How does a binder hold a surface that mixes oily side chains with exposed negative charge? On RPABC3, a subunit shared by eukaryotic RNA polymerases I, II and III, the site in question has aromatic and aliphatic residues interspersed with aspartates and a glutamate. Hydrophobic groups gain from being covered, while carboxylates give up water reluctantly unless offered a polar partner. The binder here is a nanobody. All structures and outcomes below are computed predictions, untested by experiment.

Target sequence: MSHHNLFEDVFEVLEVDPDGKKFDKVSRLYCRSENYDMELQLDVNSDLFTSGPASKFSLVLARTLNLDGSIDDANYYSYAVNDKPTLADKYEYVMFGKVFKFNTPEGHSSQHSLEAYVSFGGLLMSLKGEPRNLQSLDLDQRVYLLMRAV

Starting nanobody: QVQLVESGGGSVQAGGSLRLSCVASGDTSRARVLGWFRQAPGKEREGVAALVRGFGSTYYADSVKGRFTVSLDNAKNTVYLQMNSLKPEDTALYYCAARRPVPGETDPFANYKYWGQGTQVTVSA

The predicted pose of the binder on its target:
């Protein structure tokens, strides 16, 4: 992957909707990182995404869909109209959203973690782990979420 | 460039079954979501079933849920529509279609760019 990706990991689904569904078309996934000690909570459109416990997927956060790394605010809609190859062509589920919050959870003095929150048009993502793994994310940053089965 | 070719249409009595096939060729990166649509004479084209490659997620129109099953053979690049318990109102020209992943799109039947020529299904009473 290009160094223009803001975050990349493989997650394993631990639970799906353990507290029941709040919305008919939304499922909440609880996942653990395969490569790093990261925890992921992610809302997905259940009409387009189906995954169960023990399933694995690659997840990328990217600031642009352009393969050359250039930033283009209109790329989202021109992707649908023009036949230009983009990063999204390599993935199976794609959302667009914005980083809206960081938390520093209280914990033991020997442990330090950061929680990043992203909203994809009302679908929420929480990504928690060591701050060095989240250092490329900034408040109010627009991001694409890209996922594929592994 | 994605080319889609349907087959398997025909005539069947009500209560019968048919299996439609759609072979995809070309750049399969553009066929991440595969769909079946149908159009009866004088009616608008409607979505019937959709399947997302990889994850394997499926979605069905309410009118066919429980009777139709969409599936994919990745090795053959072929998507199938198994139609059981057919009714006269299922009579239509059935199309295979494909689209790319569209960020933020929530409708399984929206933004399909690549279309087959269709295969006729006729269900007699």
């Amino acid at each position: 992957m290009s160094h223009h990706n803001l975050f990349e990991d493989v997650f394993e689904v631990l639970e799906v909707d353990p507290d029941g569904k709040k919305f008919d078309k939304v499922s909440r996934l609880y996942c653990r990182s395969e490569n790093y000690d990261m925890e992921l909570q992610l809302d997905v459109n259940s009409d387009l995404f189906t995954s169960g416990p023990a399933s694995k997927f690659s997840l990328v956060l990217a600031r642009t869909l352009n393969l050359d790394g250039s930033i283009d605010d209109a790329n989202y809609y021109s992707y649908a109209v023009n036949d230009k190859p983009t990063l999204a062509d390599k993935y199976e589920y794609v959302m667009f959203g914005k980083v809206f919050k960081f938390n520093t959870p209280e914990g033991h003095s020997s442990q330090h973690s950061l929680e990043a929150y992203v909203s994809f048009g009302g679908l929420l993502m929480s990504l928690k782990g060591e701050p060095r793994n989240l250092q490329s994310l900034d408040l109010d940053q627009r991001v694409y979420l890209l996922m594929r089965a592994v | 460039q994605v080319q889609l070719v349907e087959s398997g249409g025909g005539s069947v009595q009500a209560g019968g079954s048919l299996r439609l096939s759609c072979v995809a060729s070309g750049d399969t990166s553009r066929a991440r979501v595969l769909g079946w649509f149908r159009q009866a004479p004088g009616k608008e084209r409607e979505g019937v079933a959709a399947l997302v490659r990889g994850f394997g997620s499926t979605y069905y129109a309410d009118s066919v849920k429980g009777r139709f099953t969409v599936s994919l053979d990745n090795a053959k690049n072929t998507v199938y529509l198994q139609m059981n318990s057919l009714k006269p109102e299922d009579t239509a020209l059935y199309y295979c279609a494909a689209r790319r992943p569209v960020p933020g799109e929530t409708d399984p039947f929206a933004n399909y760019k690549y279309w087959g020529q269709g295969t006729q299904v006729t269900v007699s009473a």

Residues are numbered sequentially along each chain, without an antibody numbering scheme. Mutations are always in the binder, and each mutant is made from and compared with the running best, initially the starting nanobody.

## F55W, S57T and P103S

In CDR2, F55 lies against target residues including F49, F57 and M147, while S57 hydrogen-bonds to the target's L48 and T50. In CDR3, P103 rests on the target's Y76, Y79, V94 and Y144. What do F55W, S57T and P103S do together?

The mutant ranks far lower and cannot be placed reliably on the target. A bulkier ring or the loss of proline's rigidity may be responsible, but the effects cannot be separated.

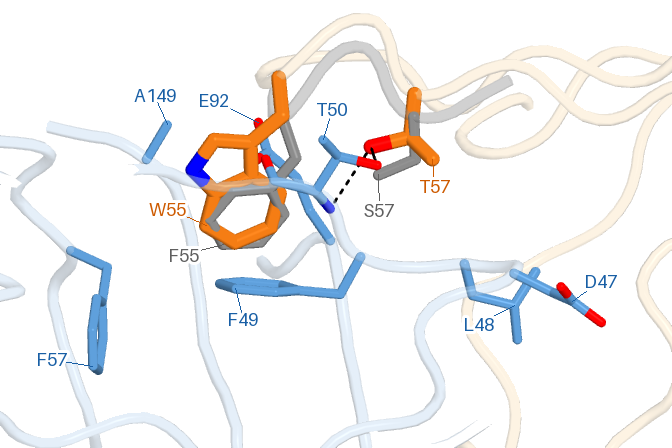
F55W and S57T near target L48, F49, T50 and E92, with old side chains gray, new ones orange and target residues blue. Each close-up shows one of several predicted models, with close polar atoms joined by dashes; the description keeps to bonds found in a majority of the models.

## G54A and T58S

CDR2's G54 only grazes the target's E92 and A149, and T58 just reaches the target's D47. Can mutations as small as G54A and T58S matter?

They are predicted to diminish binding sharply, leaving no dependable pose. Glycine allows backbone angles that other residues resist, so alanine may strain the loop, although the contacts offer no explanation.

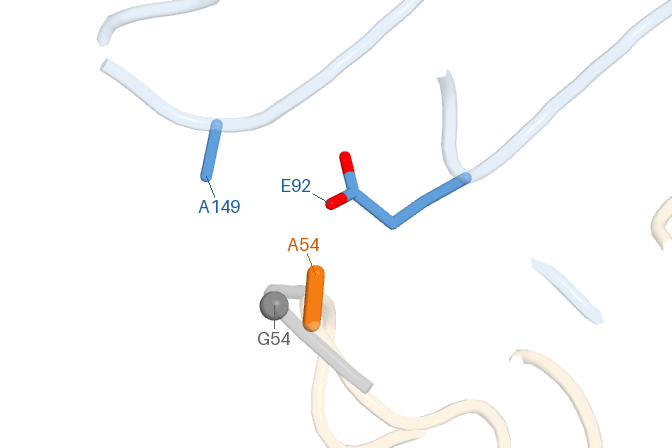
G54A beside target E92 and A149.

## S57T and V102I

S57 sits on the target's L48 and F49 and bonds to its T50, while V102 in CDR3 brushes the target's Y79 and V94. What if each gains a carbon, through S57T and V102I?

This mutant ranks higher and becomes the running best. T57 keeps the hydrogen bonds to target T50 and now packs against it too, though the bond to the L48 backbone goes. I102 makes only light contact. Threonine plausibly helps by adding surface while retaining a hydroxyl, but either mutation could carry the gain.

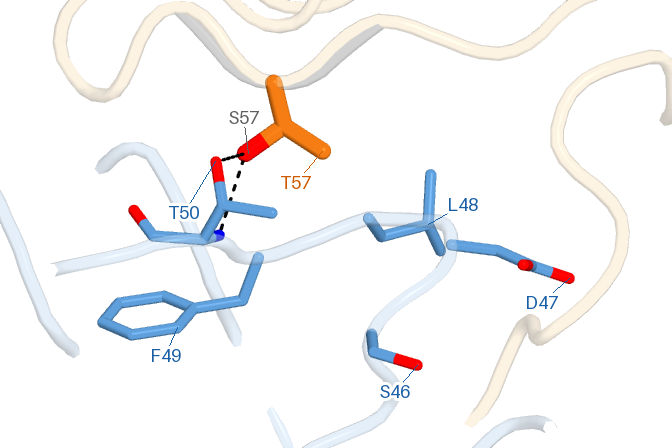
S57T along the target stretch from S46 to T50.

## G54L and K113H

K113 in CDR3 forms a salt bridge with target D83 and a hydrogen bond to the backbone of target A80. How does K113H fare alongside G54L, at the glycine bordering target E92?

The pair ranks far lower, and no trustworthy complex emerges. Histidine is shorter than lysine and mostly neutral, so it may miss those partners, but replacing G54 again is an equally reasonable suspect.

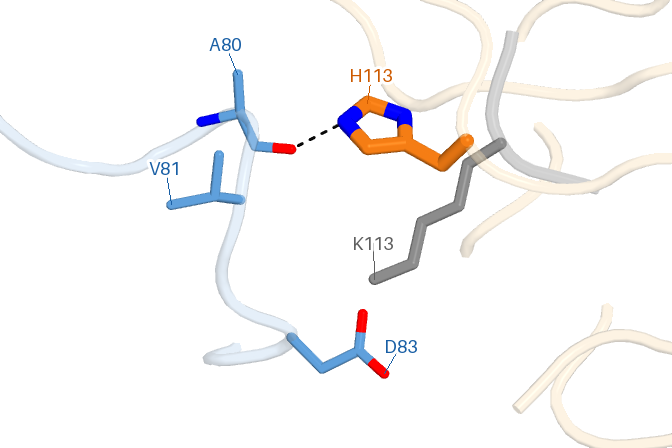
K113H near target A80, V81 and D83.

## V52S, F55L and G104L

V52 in CDR2 leans on target L48, F55 covers the patch around target F49, and G104 in CDR3 skims target V94, M95 and F96. What comes of redistributing hydrophobic bulk with V52S, F55L and G104L?

Predicted binding is greatly diminished. S52 loses the packing on L48, L55 reaches only target F49, E92 and A149, and L104 hardly meets V94. The binder's P103 gains F96, but its P101 leaves V94. The mutant seems to surrender more packing than it recovers, with no single mutation clearly at fault.

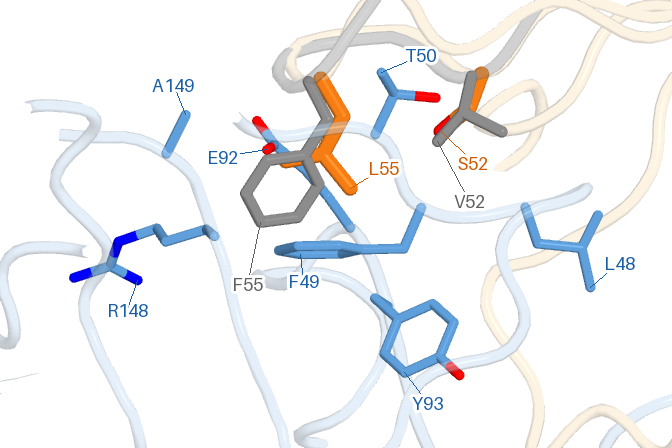
F55L and V52S with target L48, F49, E92 and A149.

## R100K and P101R

R100 in CDR3 bonds to the target backbone at Y79 and K84 and pairs with target D83 and D89, while P101 lies on target V94. Does this acidic region welcome the extra charge of R100K and P101R?

The mutant ranks far lower, and the nanobody docks differently. K100 holds no lasting contact, while R101 takes over K84 and D89. Lysine probably cannot reproduce arginine's spread of hydrogen bonds, and removing proline may also reshape the loop.

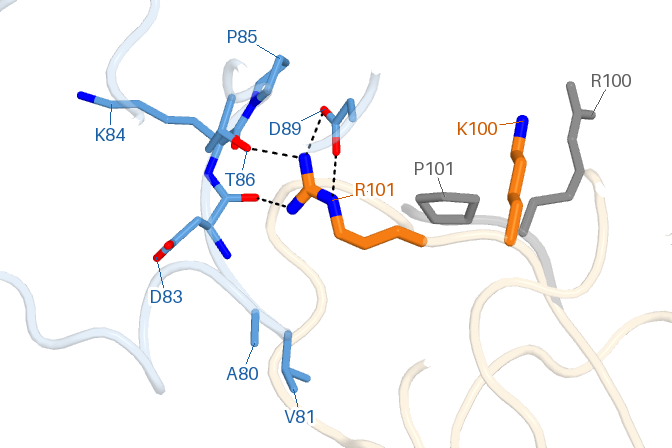
P101R and R100K near target D83, K84 and D89, with the old binder laid onto the new pose.

## R100Y and T106V

T106 in CDR3 uses its backbone to bond to target N45, and R100 bridges target D83 and D89. What happens with the less polar side chains of R100Y and T106V?

These mutations are predicted to diminish binding greatly. V106 preserves the backbone bond. Y100 hydrogen-bonds to target A80 and D83 but cannot form salt bridges, and the binder's R30 and K113 also lose interactions with D83. Since position 106 keeps its contact, the missing arginine is the likelier cause.

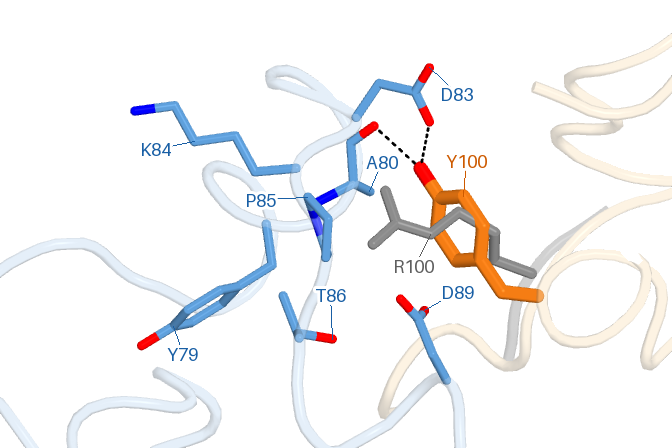
R100Y among target Y79, A80, D83 and D89.

## F55E, P103A and P108A

F55 covers target F49 and its neighbors, P103 meets target Y76, V94 and Y144, and P108 in CDR3 rests on target D47 and L48. How does the interface respond to F55E, P103A and P108A?

The result ranks far lower and adopts another pose. E55 and A108 find no stable partners, while A103 touches target M95 and forms a backbone bond with target F96. Glutamate probably suits a hydrophobic patch beside target E92 poorly, and losing both prolines may loosen CDR3.

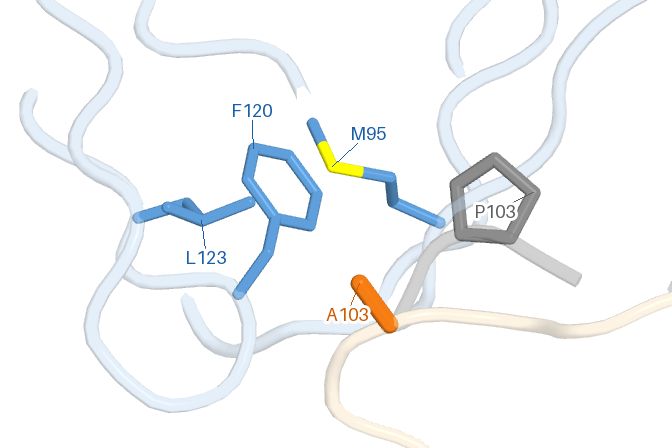
P103A with target M95, F120 and L123, the old binder superimposed on the new pose.

## G54A and R100Y

G54 lies at the edge of target E92 and A149, and R100 engages target D83 and D89. Do G54A and R100Y behave differently when paired with each other?

Again the mutant ranks far lower, with no credible pose to inspect. Both mutations have appeared in earlier losses, which casts suspicion on each without isolating either.

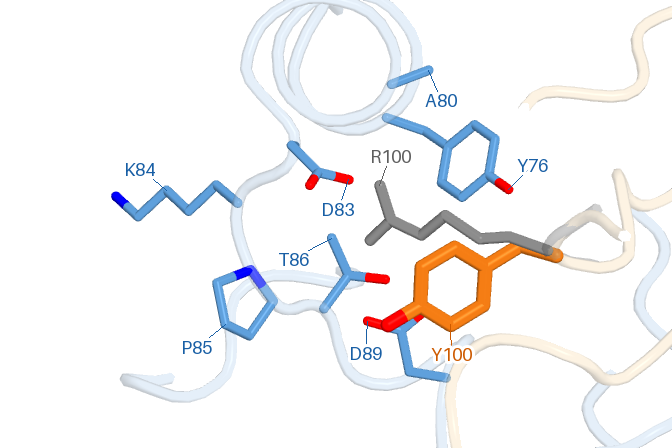
R100Y near target A80, D83 and D89, with the mutant laid onto the earlier design's pose.

## G104M and K113Q

G104 has only glancing contact with target V94, M95 and F96, whereas K113 holds target A80 and D83. What is the balance when G104M adds a side chain and K113Q removes a charge?

The combination is predicted to boost binding and becomes the running best. M104 nestles against target Y76, M95, F96 and F120. Q113 keeps the bond to the A80 backbone without the salt bridge, and the binder's R100 and P101 gain contacts with target Y79. Flexible, unbranched methionine may fit where the earlier leucine finds little purchase, though its contribution is not isolated.

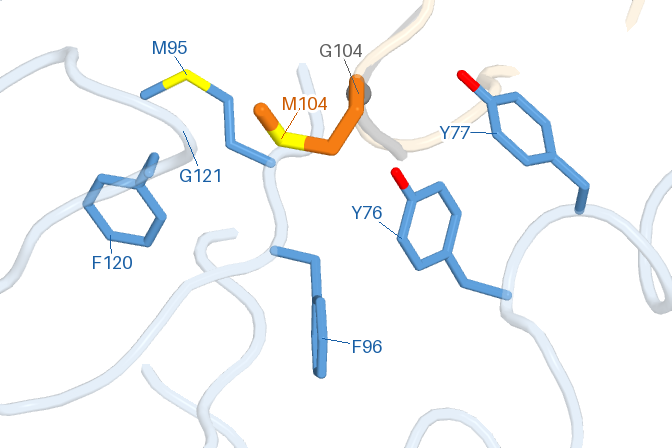
G104M among target Y76, M95, F96 and F120.

## R53S, F55L and N111Y

R53 in CDR2 scarcely reaches target E92, F55 spans a patch including target F49, F57 and M147, and N111 in CDR3 has no consistent partner. Where do R53S, F55L and N111Y lead?

The mutant ranks higher, and all three mutations join the running best. S53 stays peripheral. L55 covers less, but packs against F49 and E92 and bonds to E92 through its backbone. Y111 and the binder's E105 both settle against target Y77, which may account for the gain. Evidently leucine at 55 is acceptable in this company, despite its earlier appearance in a loss.

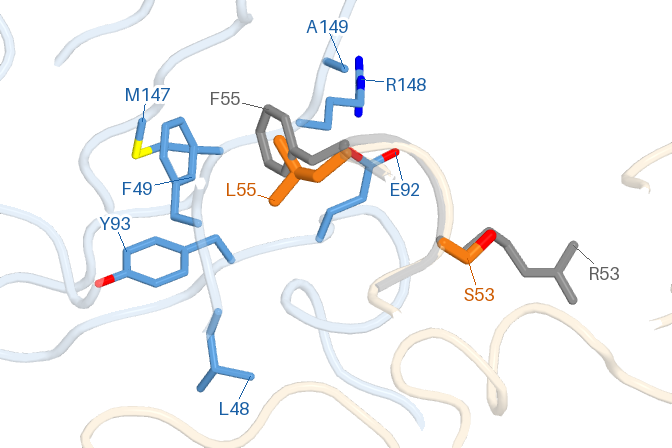
F55L and R53S near target F49, E92 and M147.

## S29T, G54V and Q113H

S29 in CDR1 lightly touches target D89, G54 borders target E92, and Q113 bonds to target A80 while resting on target V81. What should we expect from S29T, G54V and Q113H?

Predicted binding is much diminished, and the pose is uncertain. A larger residue at 54 again accompanies histidine at 113, so either could be responsible, as could S29T.

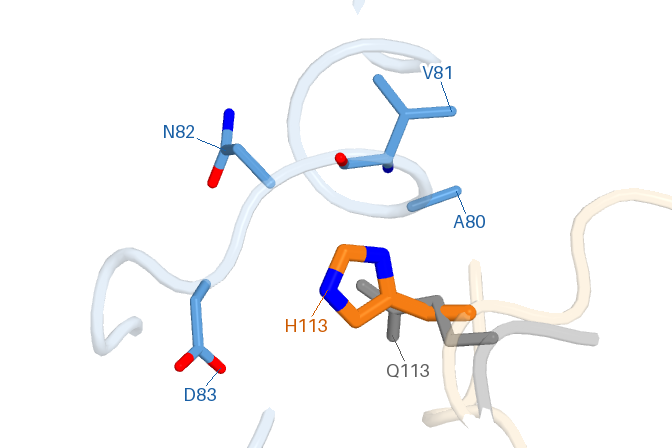
Q113H beside target A80, V81, N82 and D83.

## T58Y and P103L

T58 is marginal to target D47, while P103 sits among target Y76, V94, M95 and Y144. Is there room for T58Y and P103L?

This mutant ranks far lower and yields no convincing placement. Serine, alanine and leucine at 103 have now all appeared in large losses. That suggests proline's shape matters, although other mutations are present each time.

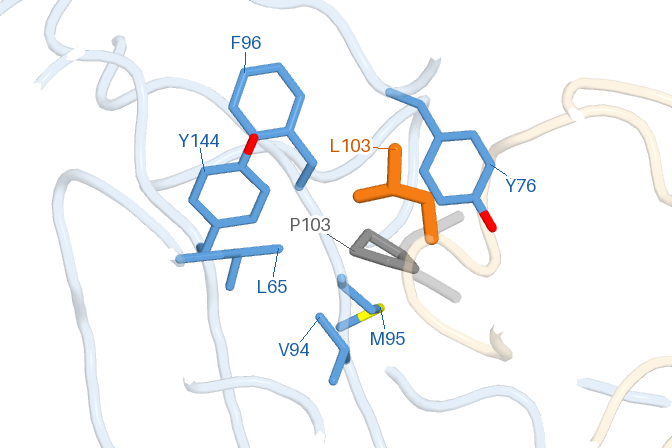
P103L with target Y76, V94, M95 and Y144.

## T57N and Y111F

T57 lies along target L48, F49 and T50, bonding to the last, and Y111 rests on target Y77. What follows when T57N and Y111F remove their hydroxyls?

The pair is predicted to diminish binding substantially. Yet N57 keeps those contacts and adds a bond to the backbone of target D47, and F111 still meets Y77. Elsewhere, the binder's E105 loses its packing on Y77, and its V52 parts from target E92. These modest changes do not readily explain so large a drop.

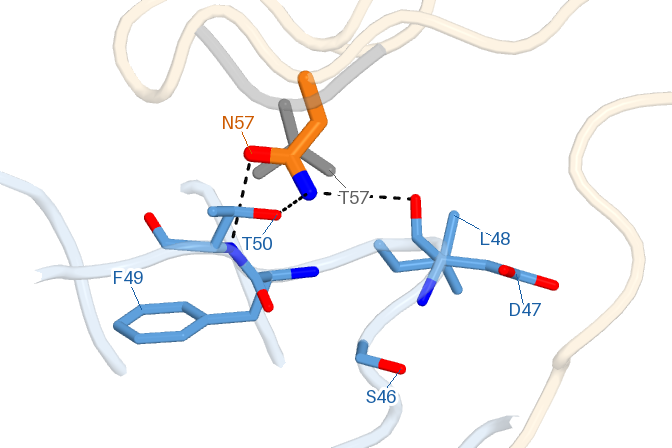
T57N alongside target D47, L48, F49 and T50.

## G54F and Y59R

Y59 in CDR2 leans on target D47, and G54 barely reaches target E92. How do G54F and Y59R suit these acidic neighbors?

The mutant ranks far lower. R59 does form a salt bridge with D47, and F54 packs against E92, but the binder's L55 loses its backbone bond to E92 and its P108 leaves target L48. The new contacts may come at the price of displacing the loops.

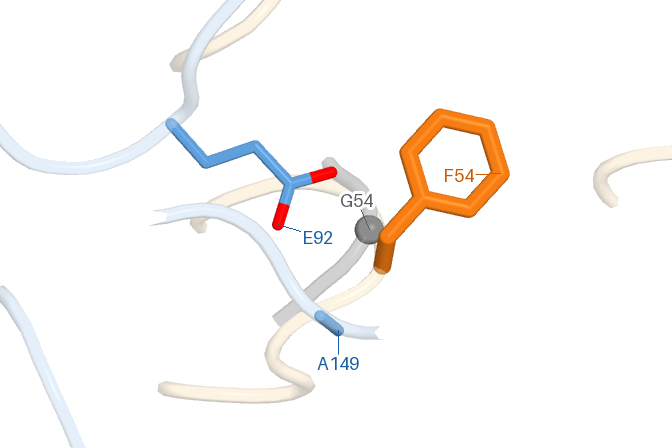
G54F next to target E92 and A149.

## S53R and I102K

S53 hovers near target E92, while I102 now packs against target Y76, Y77 and A80. Does adding positive charge through S53R and I102K pay?

It ranks lower, so the running best stands. R53 remains at the margin, and K102 only skims target Y77 and V94. The binder's R32 trades its bond to target D89 for a salt bridge with E92, and its E105 lets go of Y77. Lysine is probably a poor substitute for isoleucine against these tyrosines.

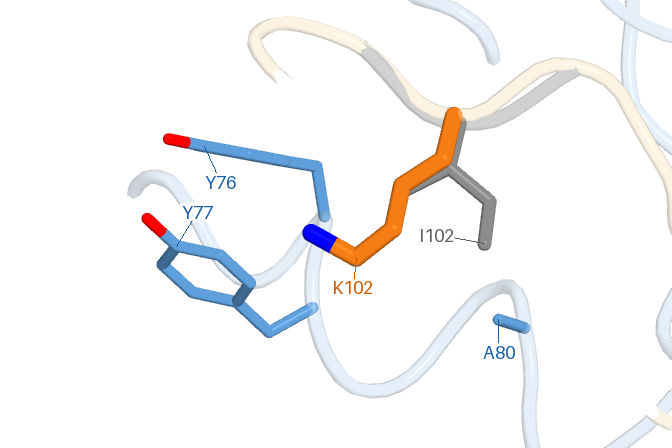
I102K facing target Y76, Y77 and A80.

## What the target asks of a binder

The overall best carries R53S, F55L, S57T, V102I, G104M, N111Y and K113Q. It ranks far higher than the start, and its interface is predicted with confidence.

Final nanobody: QVQLVESGGGSVQAGGSLRLSCVASGDTSRARVLGWFRQAPGKEREGVAALVSGLGTTYYADSVKGRFTVSLDNAKNTVYLQMNSLKPEDTALYYCAARRPIPMETDPFAYYQYWGQGTQVTVSA

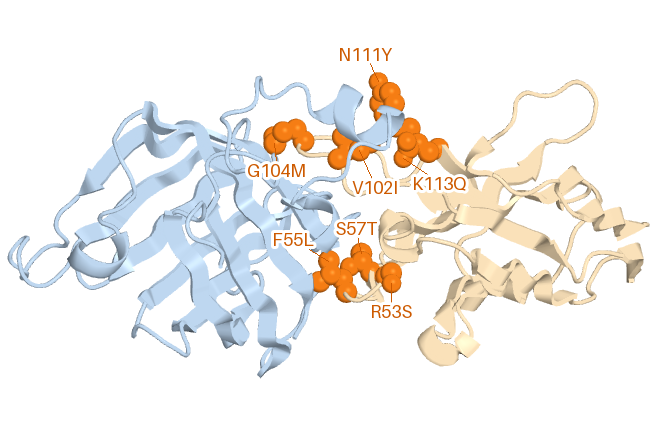
The final complex, with the target pale blue, the binder pale orange and side chains that differ from the start as orange spheres.

The predictions favor a CDR3 that lays hydrophobic side chains across the target's Y76, Y77, V94, M95 and F96: prolines at 101 and 103, isoleucine at 102, methionine at 104 and tyrosine at 111. Beside it, the binder's R100 and R30 meet the charge of target D83 and D89, while neutral glutamine suffices at 113. In CDR2, they favor valine at 52 and leucine or phenylalanine at 55 over target L48 and F49, with threonine at 57 bonding to target T50.

They disfavor mutants that replace the binder's G54, R100 or P103, or that put charge at 55 or 102. Because mutations always come in groups here, each preference is an inference. Overall, the predictions favor adding hydrophobic contact while preserving the loops' glycine at 54, their prolines and the arginine at 100, and an extra salt bridge alone is no assurance of a higher rank.